The target is the ribonuclease P protein component from Bacteroidota.

Target sequence: MRTNFRKYERLCSKKYIENLFKKGESFVVYPLRIYLTTAHPVAYTGVQVVFAVPQRNFRKATQRNLLRRRLRESYRNNKQIISNLLYSTHFTIHIGFLYIAKEIENYSSIEEAMIKSLQLIAEKYKNSPIEEK

Starting nanobody, numbered sequentially along the chain: QVQLVESGGGLVQAGGSLRLSCAASGYTDDLAVMGWFRQAPGKEREGVAAMDYDGDLILYADSVKGRFTISRDKGKNTVYLQMDSLKPEDTATYYCAALEFTPSGKTLLHWGQGTQVTVSS

Computed backbone of the complex, before any changes:
């Protein structure tokens, strides 16, 4: 039993790396675009998040770091919306948050979009948390 | 346009070390995840290590945990793979890979040309 678990963990760790580079699905809640990919978990369960701010829209690193911080903070303050996914032991969801506006939005606008995005994600996985084949 | 250039491959005896580098150019802050894949002759390409831009997410294949370390230098837009305690089964072409999330909803997967690592017994 424990030996089988370790073997399964090793295979799934490799697959987690590969899944990060897999094509998933996306949707828009302006000023964000959200990317979703799911995997059958062994080593990592729950939710893995990545925040991105396009350099082509924001030439200064200070601008990009500000926006990444706002994205990260808005997620941290609202991640309880997807609590059913955060504590799952049977799957992993990789969420990418891309800032797509060409101007720096204030925190409240970013947070409103984050809340809506998390609500849509929670509803999507309410009854079917595993898409692994 | 993002371009990835690997370096640091070569021939090394078992137990030795190599350090691979992947220099990224273009809009490198657009790259959400960077990582290393490898492909031995007759085998499928497999993931080796990956990290996100901020270093909050770092993953390793179980076969390399404790021996390989992925890292980056944001000032040089370079991602490294430190490979220690090398084994003959680590022999492969190593590819740098990067994932870009685009505003249009497409993901772009960028690959380097690969660098050969050969570990002799």
């Amino acid at each position: 039993m424990r030996t089988n678990f370790r073997k399964y963990e090793r295979l799934c760790s490799k697959k987690y790396i590969e899944n990060l580079f897999k094509k998933g699905e996306s949707f828009v809640v302006y000023p964000l675009r959200i990317y979703l990919t799911t995997a059958h978990p062994v080593a990592y369960t729950g939710v893995q998040v990545v925040f991105a701010v396009p350099q082509r829209n924001f030439r200064k690193a200070t601008q990009r770091n500000l926006l990444r911080r706002r994205l990260r903070e808005s997620y941290r303050n609202n991640k309880q919306i997807i609590s059913n996914l955060l504590y799952s032991t049977h799957f992993t969801i990789h969420i990418g948050f891309l800032y797509i506006a060409k101007e720096i939005e204030n925190y409240s606008s970013i947070e409103e979009a984050m809340i809506k995005s998390l609500q849509l994600i929670a509803e999507k996985y309410k009854n079917s948390p595993i898409e692994e084949k | 346009q993002v371009q990835l250039v690997e370096s640091g491959g070569g021939l090394v005896q078992a137990g030795g070390s190599l350090r691979l580098s992947c220099a990224a150019s273009g809009y490198t802050d657009d790259l959400a995840v960077m990582g290393w894949f490898r492909q031995a002759p007759g085998k499928e390409r497999e993931g080796v290590a990956a990290m996100d831009y901020d270093g909050d997410l770092i993953l390793y294949a179980d076969s390399v945990k404790g021996r390989f370390t992925i890292s980056r230098d944001k000032g040089k837009n370079t991602v490294y793979l430190q490979m220690d305690s090398l084994k003959p089964e680590d022999t492969a072409t190593y590819y740098c890979a990067a994932l870009e999330f685009t505003p249009s909803g497409k993901t772009l997967l960028h690959w380097g040309q690969g660098t050969q690592v050969t570990v002799s017994s």

All structures and binding effects here are model predictions, and experiments could show something different.

## Variant 1: P103E and T107Y

Both replacements lie in the binder's CDR3. P103 rests against target L98 and hydrogen-bonds through its backbone to target R33, while T107 touches target Y35.

The modelled interface improves, and this variant becomes the parent. E103 keeps the backbone bond and adds a hydrogen bond to target N57 and a salt bridge to target K102. Y107 spreads across target K23, G24, E25 and Y35, hydrogen-bonding to T37 and the nearby target backbone. The longer side chains probably help by reaching new polar partners, though their contributions cannot be separated.

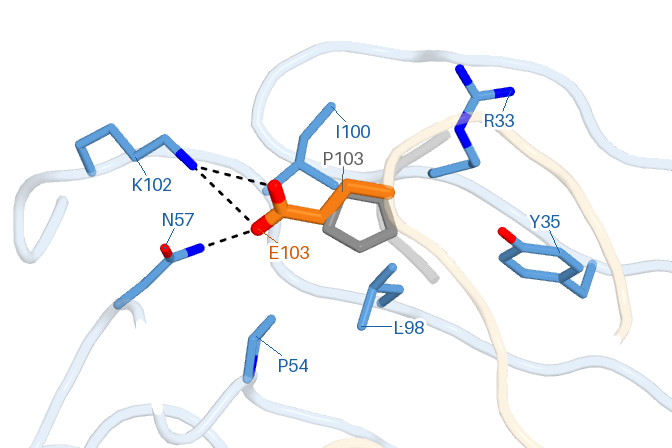
P103E beside target R33, N57, L98 and K102, with the old side chain gray, the new one orange and target residues blue. Here and below, any dashes link polar atoms that lie close in one sampled model; the description keeps to bonds found in a majority of the models.

## Variant 2: F101N and L109G

In CDR3, F101 lies against target Y35, V50, G96 and L98, and L109 touches target F21.

The predicted effect is strongly negative, and the parent stays. No reliable bound arrangement emerges. Losing an aromatic ring and a leucine side chain together probably removes too much hydrophobic packing.

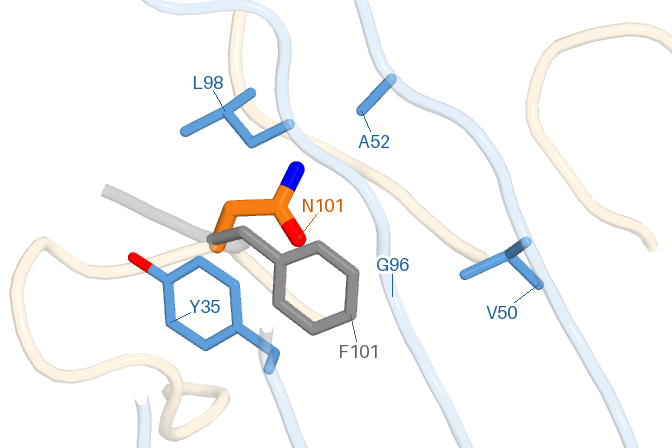
F101N overlaid on the parent's pose, near target Y35, V50, G96 and L98.

## Variant 3: D56V and A98E

D56 in CDR2 forms a salt bridge with target R72. A98 in CDR3 only grazes target F21.

The modelled interaction gets much weaker, so neither replacement is kept. The binder's placement is uncertain, but valine cannot pair with an arginine's charge, and glutamate may be too large or polar for the space near target F21.

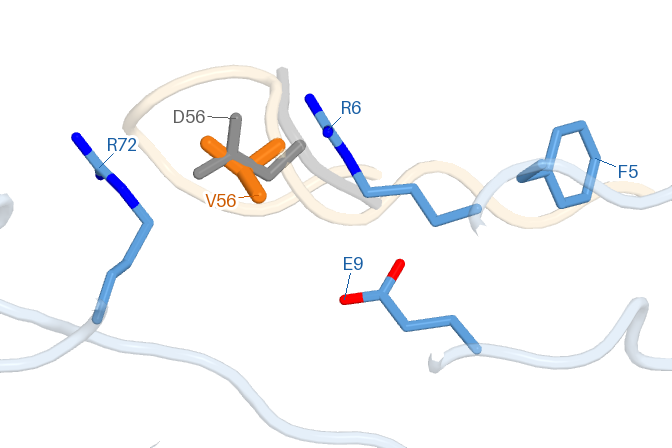
D56V with target F5, R6, E9 and R72.

## Variant 4: D54Q and L109I

The parent's D54, in CDR2, pairs with target R68 and R72, while its L109 contacts target F21.

The modelled interface deteriorates, and the pair is dropped. Q54 still touches target R68 but forms no salt bridge, and I109 contacts target F21 and K22. The lost charge is a plausible cause, although binder V33, A50 and L59 also lose some packing.

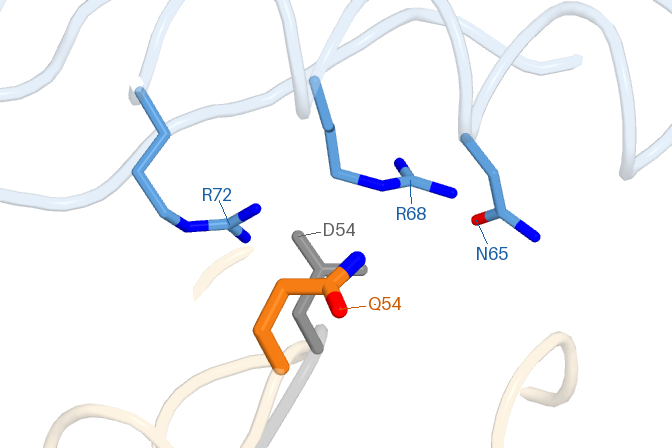
D54Q with target N65, R68 and R72.

## Variant 5: D52S and Y107L

D52 in CDR2 touches target V50. Y107 covers the target's K23 to E25 stretch and Y35, with hydrogen bonds to target E25, L36 and T37.

This variant has a large negative predicted effect and is set aside. S52 still meets target V50, whereas L107 retains only packing against target K23 and Y35. The missing tyrosine hydrogen bonds offer the clearest explanation, without excluding a cost from D52S.

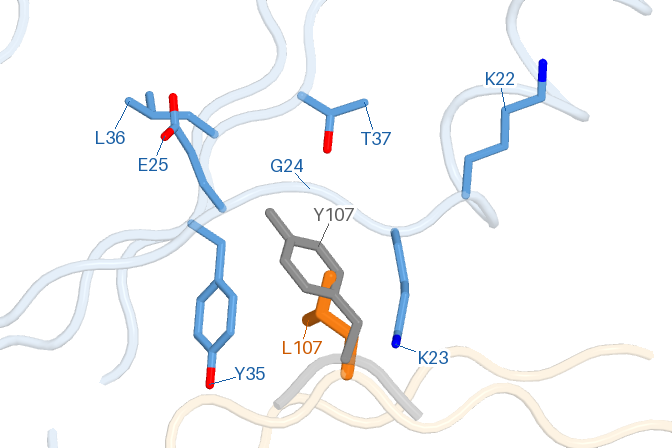
Y107L with target K23, E25, Y35 and T37.

## Variant 6: E103F and Y107W

Binder E103 has polar partners in target N57 and K102, and binder Y107 hydrogen-bonds to target T37 and nearby backbone.

The modelled interface deteriorates sharply, leaving the parent in place. With no dependable complex to inspect, the reason is tentative: phenylalanine cannot make the salt bridge, and tryptophan is bulkier than tyrosine and lacks its hydroxyl.

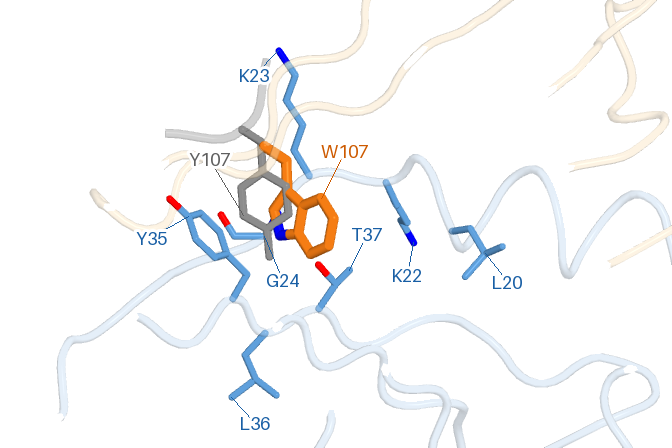
Y107W overlaid on the parent's pose, near target K23, Y35, L36 and T37.

## Variant 7: L59Y and L109D

L59 in CDR2 sits against target C12, Y16, I17 and L20. L109 in CDR3 leans on target F21.

The modelled interaction gets stronger, and both replacements join E103 and Y107 in the new parent. Y59 keeps contact with target Y16 and L20 and adds a hydrogen bond to target Q48. D109 trades target F21 for a salt bridge with target K23. Together, these polar gains appear to outweigh the losses, which include the salt bridge from binder E46 to target K14.

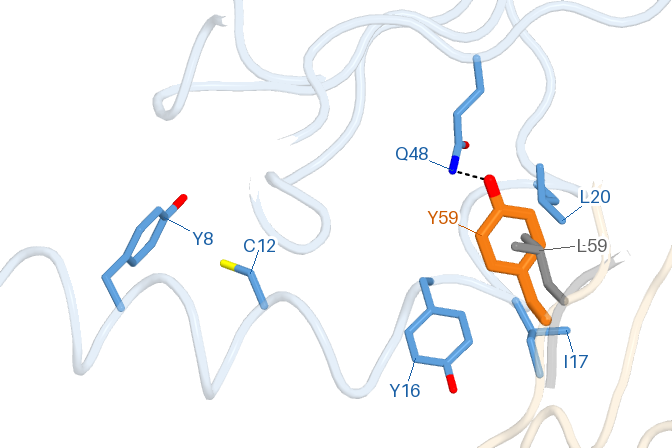
L59Y with target Y16, I17, L20 and Q48.

## Variant 8: Y59L and Y107S

Binder Y59, which bonds to target Q48, returns to leucine. Binder Y107, lying across target K23 to E25 and Y35, becomes serine.

The predicted effect is strongly negative, so both tyrosines stay. L59 touches target Y16, I17 and L20 without the hydrogen bond, and S107 reaches only target Y35. CDR1 also loses contacts with target Q55. Serine is probably too short to stand in for the ring, though the reversion may contribute.

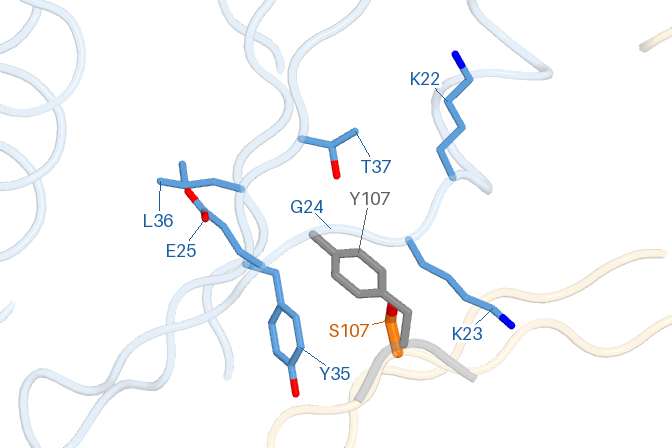
Y107S with target K23, G24, E25 and Y35.

## Variant 9: A50L and L57S

These CDR2 residues make only glancing contact, A50 with target I17, L20 and F21, and L57 with target Q48, V49 and V50.

The modelled interaction becomes far weaker, and the parent is retained. Yet L50 now packs against its target neighbours, and S57 hydrogen-bonds to target Q48. These local gains do not explain the result. Framework residues F37 and G47 lose contact with target E18, suggesting that added bulk may shift how the binder sits.

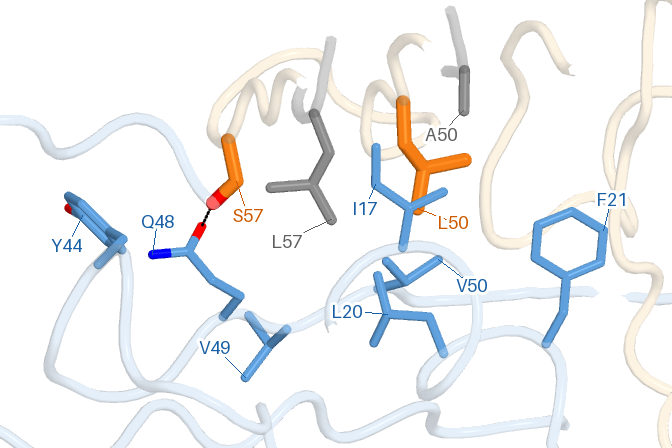
A50L and L57S with target I17, L20, F21 and Q48.

## Variant 10: A98L and F101W

Both CDR3 side chains grow. A98 is at the edge of contact with target F21, and F101 rests on target Y35, V50 and G96.

The modelled interface deteriorates greatly, and neither replacement carries forward. The binder cannot be placed with confidence, perhaps because one or both sites lack room for a larger residue.

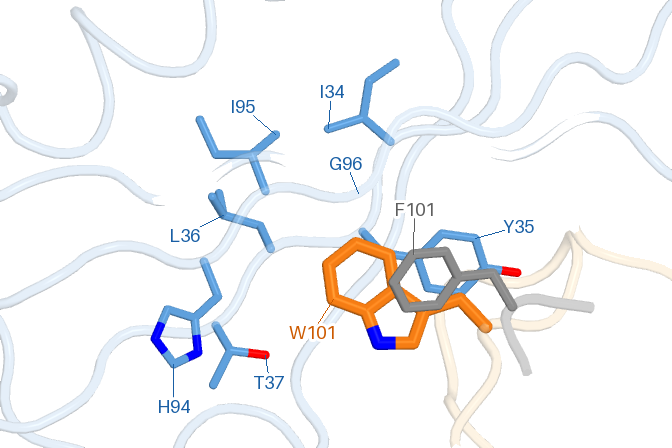
F101W overlaid on the parent's pose, near target Y35, H94 and G96.

## Variant 11: A32I and L99V

A32 in CDR1 brushes target V50 and A52, while L99 in CDR3 presses against target F21.

A strongly negative predicted effect leaves the parent unchanged. The new contacts cannot be read reliably. Isoleucine may crowd the target's strand surface, or the shorter valine may fall short of target F21.

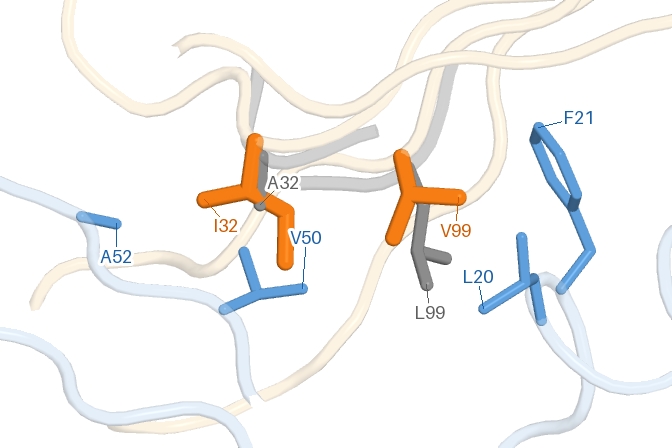
L99V and A32I overlaid on the parent's pose, near target L20, F21, V50 and A52.

## Variant 12: Y59F and G105R

Binder Y59 touches target Y16 and L20 and bonds to target Q48. The backbone of G105, in CDR3, hydrogen-bonds to target S26 and Y35.

Here the modelled interaction weakens greatly, and the variant is discarded. Its bound geometry is unresolved. Phenylalanine lacks the hydrogen-bonding hydroxyl, while arginine may disturb a loop shape that depends on glycine.

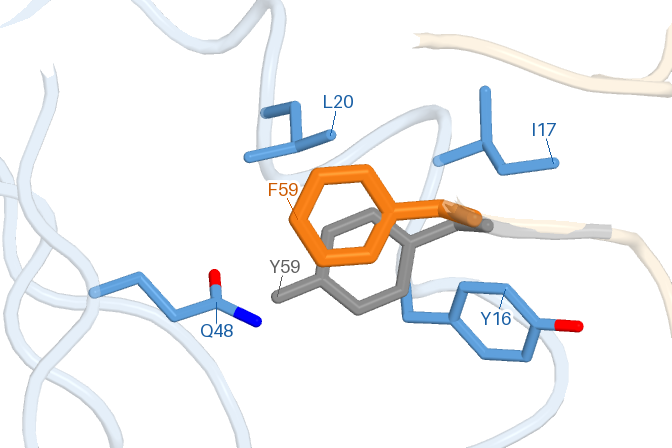
Y59F overlaid on the parent's pose, near target Y16, I17, L20 and Q48.

## Variant 13: A50W and D54Y

Within CDR2, A50 lightly contacts target I17, L20 and F21, and D54 forms a salt bridge with target R72.

The modelled interface deteriorates severely, so the parent stands. No trustworthy complex is predicted. Tryptophan may be too large to fit against the target helix, and tyrosine gives up the charge that complements the arginine.

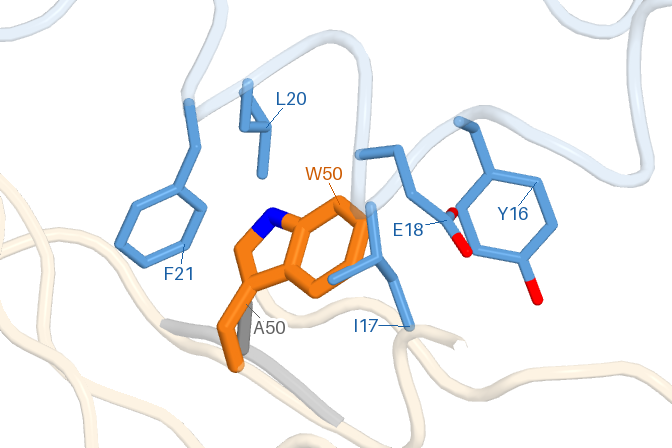
A50W overlaid on the parent's pose, near target I17, L20 and F21.

## Variant 14: Y53Q and Y107E

Y53 in CDR2 lies against target R68. Y107 spans target K23 to E25 and Y35, and bonds to target L36 and T37.

The predicted effect is negative, and the pair is not kept. Q53 still touches target R68. E107 contacts target K23 and Y35, with its hydrogen bonds now going to target K23 and G24, while CDR1 loses contacts with target Q55. The new bonds, along with a salt bridge from binder D54 to target R68, may only partly compensate for the lost rings.

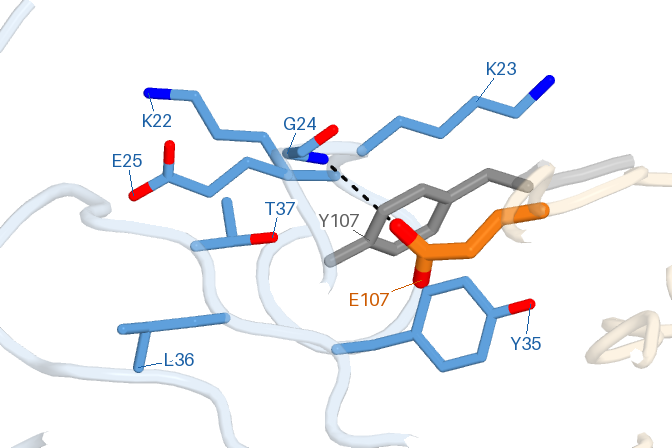
Y107E with target K23, G24, Y35 and T37.

## Variant 15: F101Y and K106L

In CDR3, F101 meets target Y35, V50 and G96, whereas K106 only skims target Y35.

The modelled interaction gets much weaker, and both replacements are dropped. The predicted placement is too uncertain to show why. A hydroxyl may fit poorly in the largely nonpolar site of binder F101, but the loss of lysine could also matter.

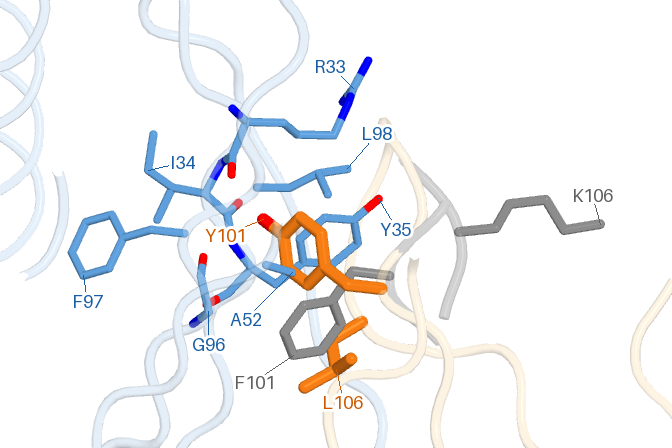
F101Y and K106L overlaid on the parent's pose, near target Y35, G96 and L98.

## Variant 16: D29E and G105Y

D29 in CDR1 pairs with target R64 and bonds through its backbone to target Q55 and R68. Binder G105 makes backbone bonds to target S26 and Y35.

The predicted effect is heavily negative, and the parent remains. No convincing binding mode is found. As in variant 12, a large residue at binder position 105 may distort the loop, and the longer glutamate could also misplace its charge.

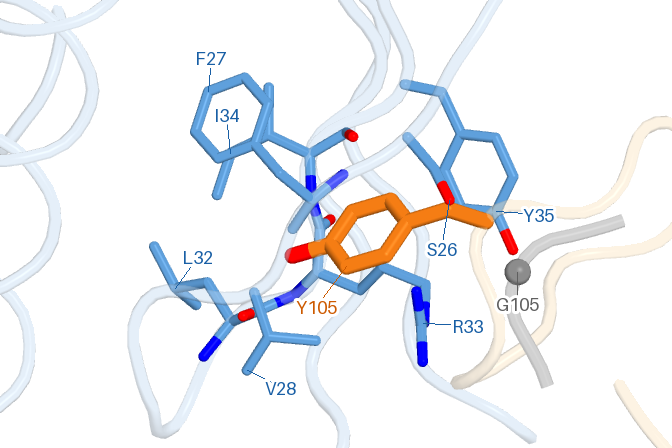
G105Y overlaid on the parent's pose, near target S26, V28, R33 and Y35.

## Variant 17: G35L and L99M

Binder G35 in CDR1 makes marginal contact with target F21, the ring on which binder L99 rests.

The modelled interface deteriorates sharply, and this pair is left behind. The contacts are again uncertain, but a new leucine and a longer methionine may crowd the space that receives target F21.

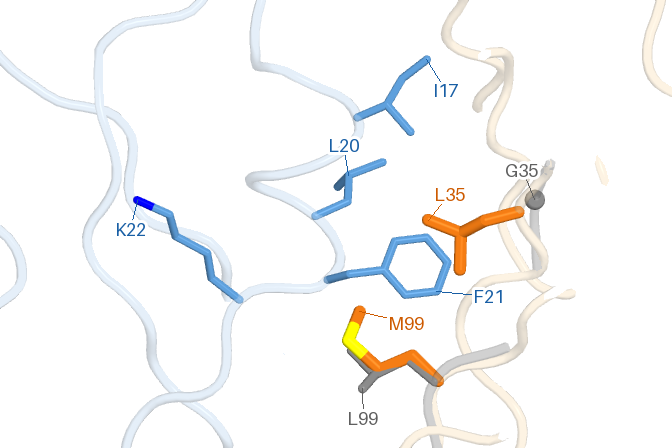
L99M and G35L overlaid on the parent's pose, near target I17, L20, F21 and K22.

## The resulting design

The best design is variant 7, carrying L59Y, P103E, T107Y and L109D. Its modelled interaction is much stronger than that of the starting nanobody, and its interface is predicted with moderate confidence.

Final sequence: QVQLVESGGGLVQAGGSLRLSCAASGYTDDLAVMGWFRQAPGKEREGVAAMDYDGDLIYYADSVKGRFTISRDKGKNTVYLQMDSLKPEDTATYYCAALEFTESGKYLDHWGQGTQVTVSS

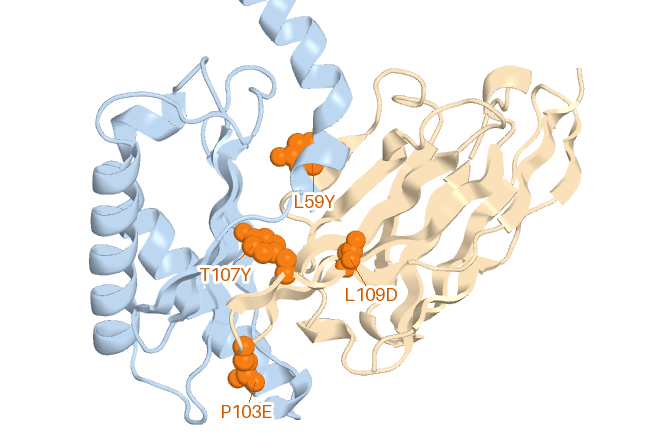
The final complex, with the target pale blue, the binder pale orange and the side chains of L59Y, P103E, T107Y and L109D as orange spheres.

## What the predictions favor

Because replacements come in pairs, the preferences at individual positions are inferences. The predictions favor a hydrophobic centre, with binder V33, F37, A97 and L99 around target F21, and binder F101 on the target's strand surface at Y35, V50 and G96.

Beside this centre, they favor tyrosines that both pack and hydrogen-bond: binder Y59 near target Y16, L20 and Q48, and binder Y107 near target K23 to E25, Y35 and T37. Acidic side chains suit the surrounding basic residues, with binder D29, D54, E103 and D109 facing target R64, R72, K102 and K23, respectively.

The predictions argue against enlarging binder A32, G35, A50, A98 or G105, since light contact does not necessarily mean spare room. Variants that replace binder L99, F101 or Y107, even with similar residues, or that remove the acids at binder positions 52, 54, 56 or 103, also all give weaker modelled interactions.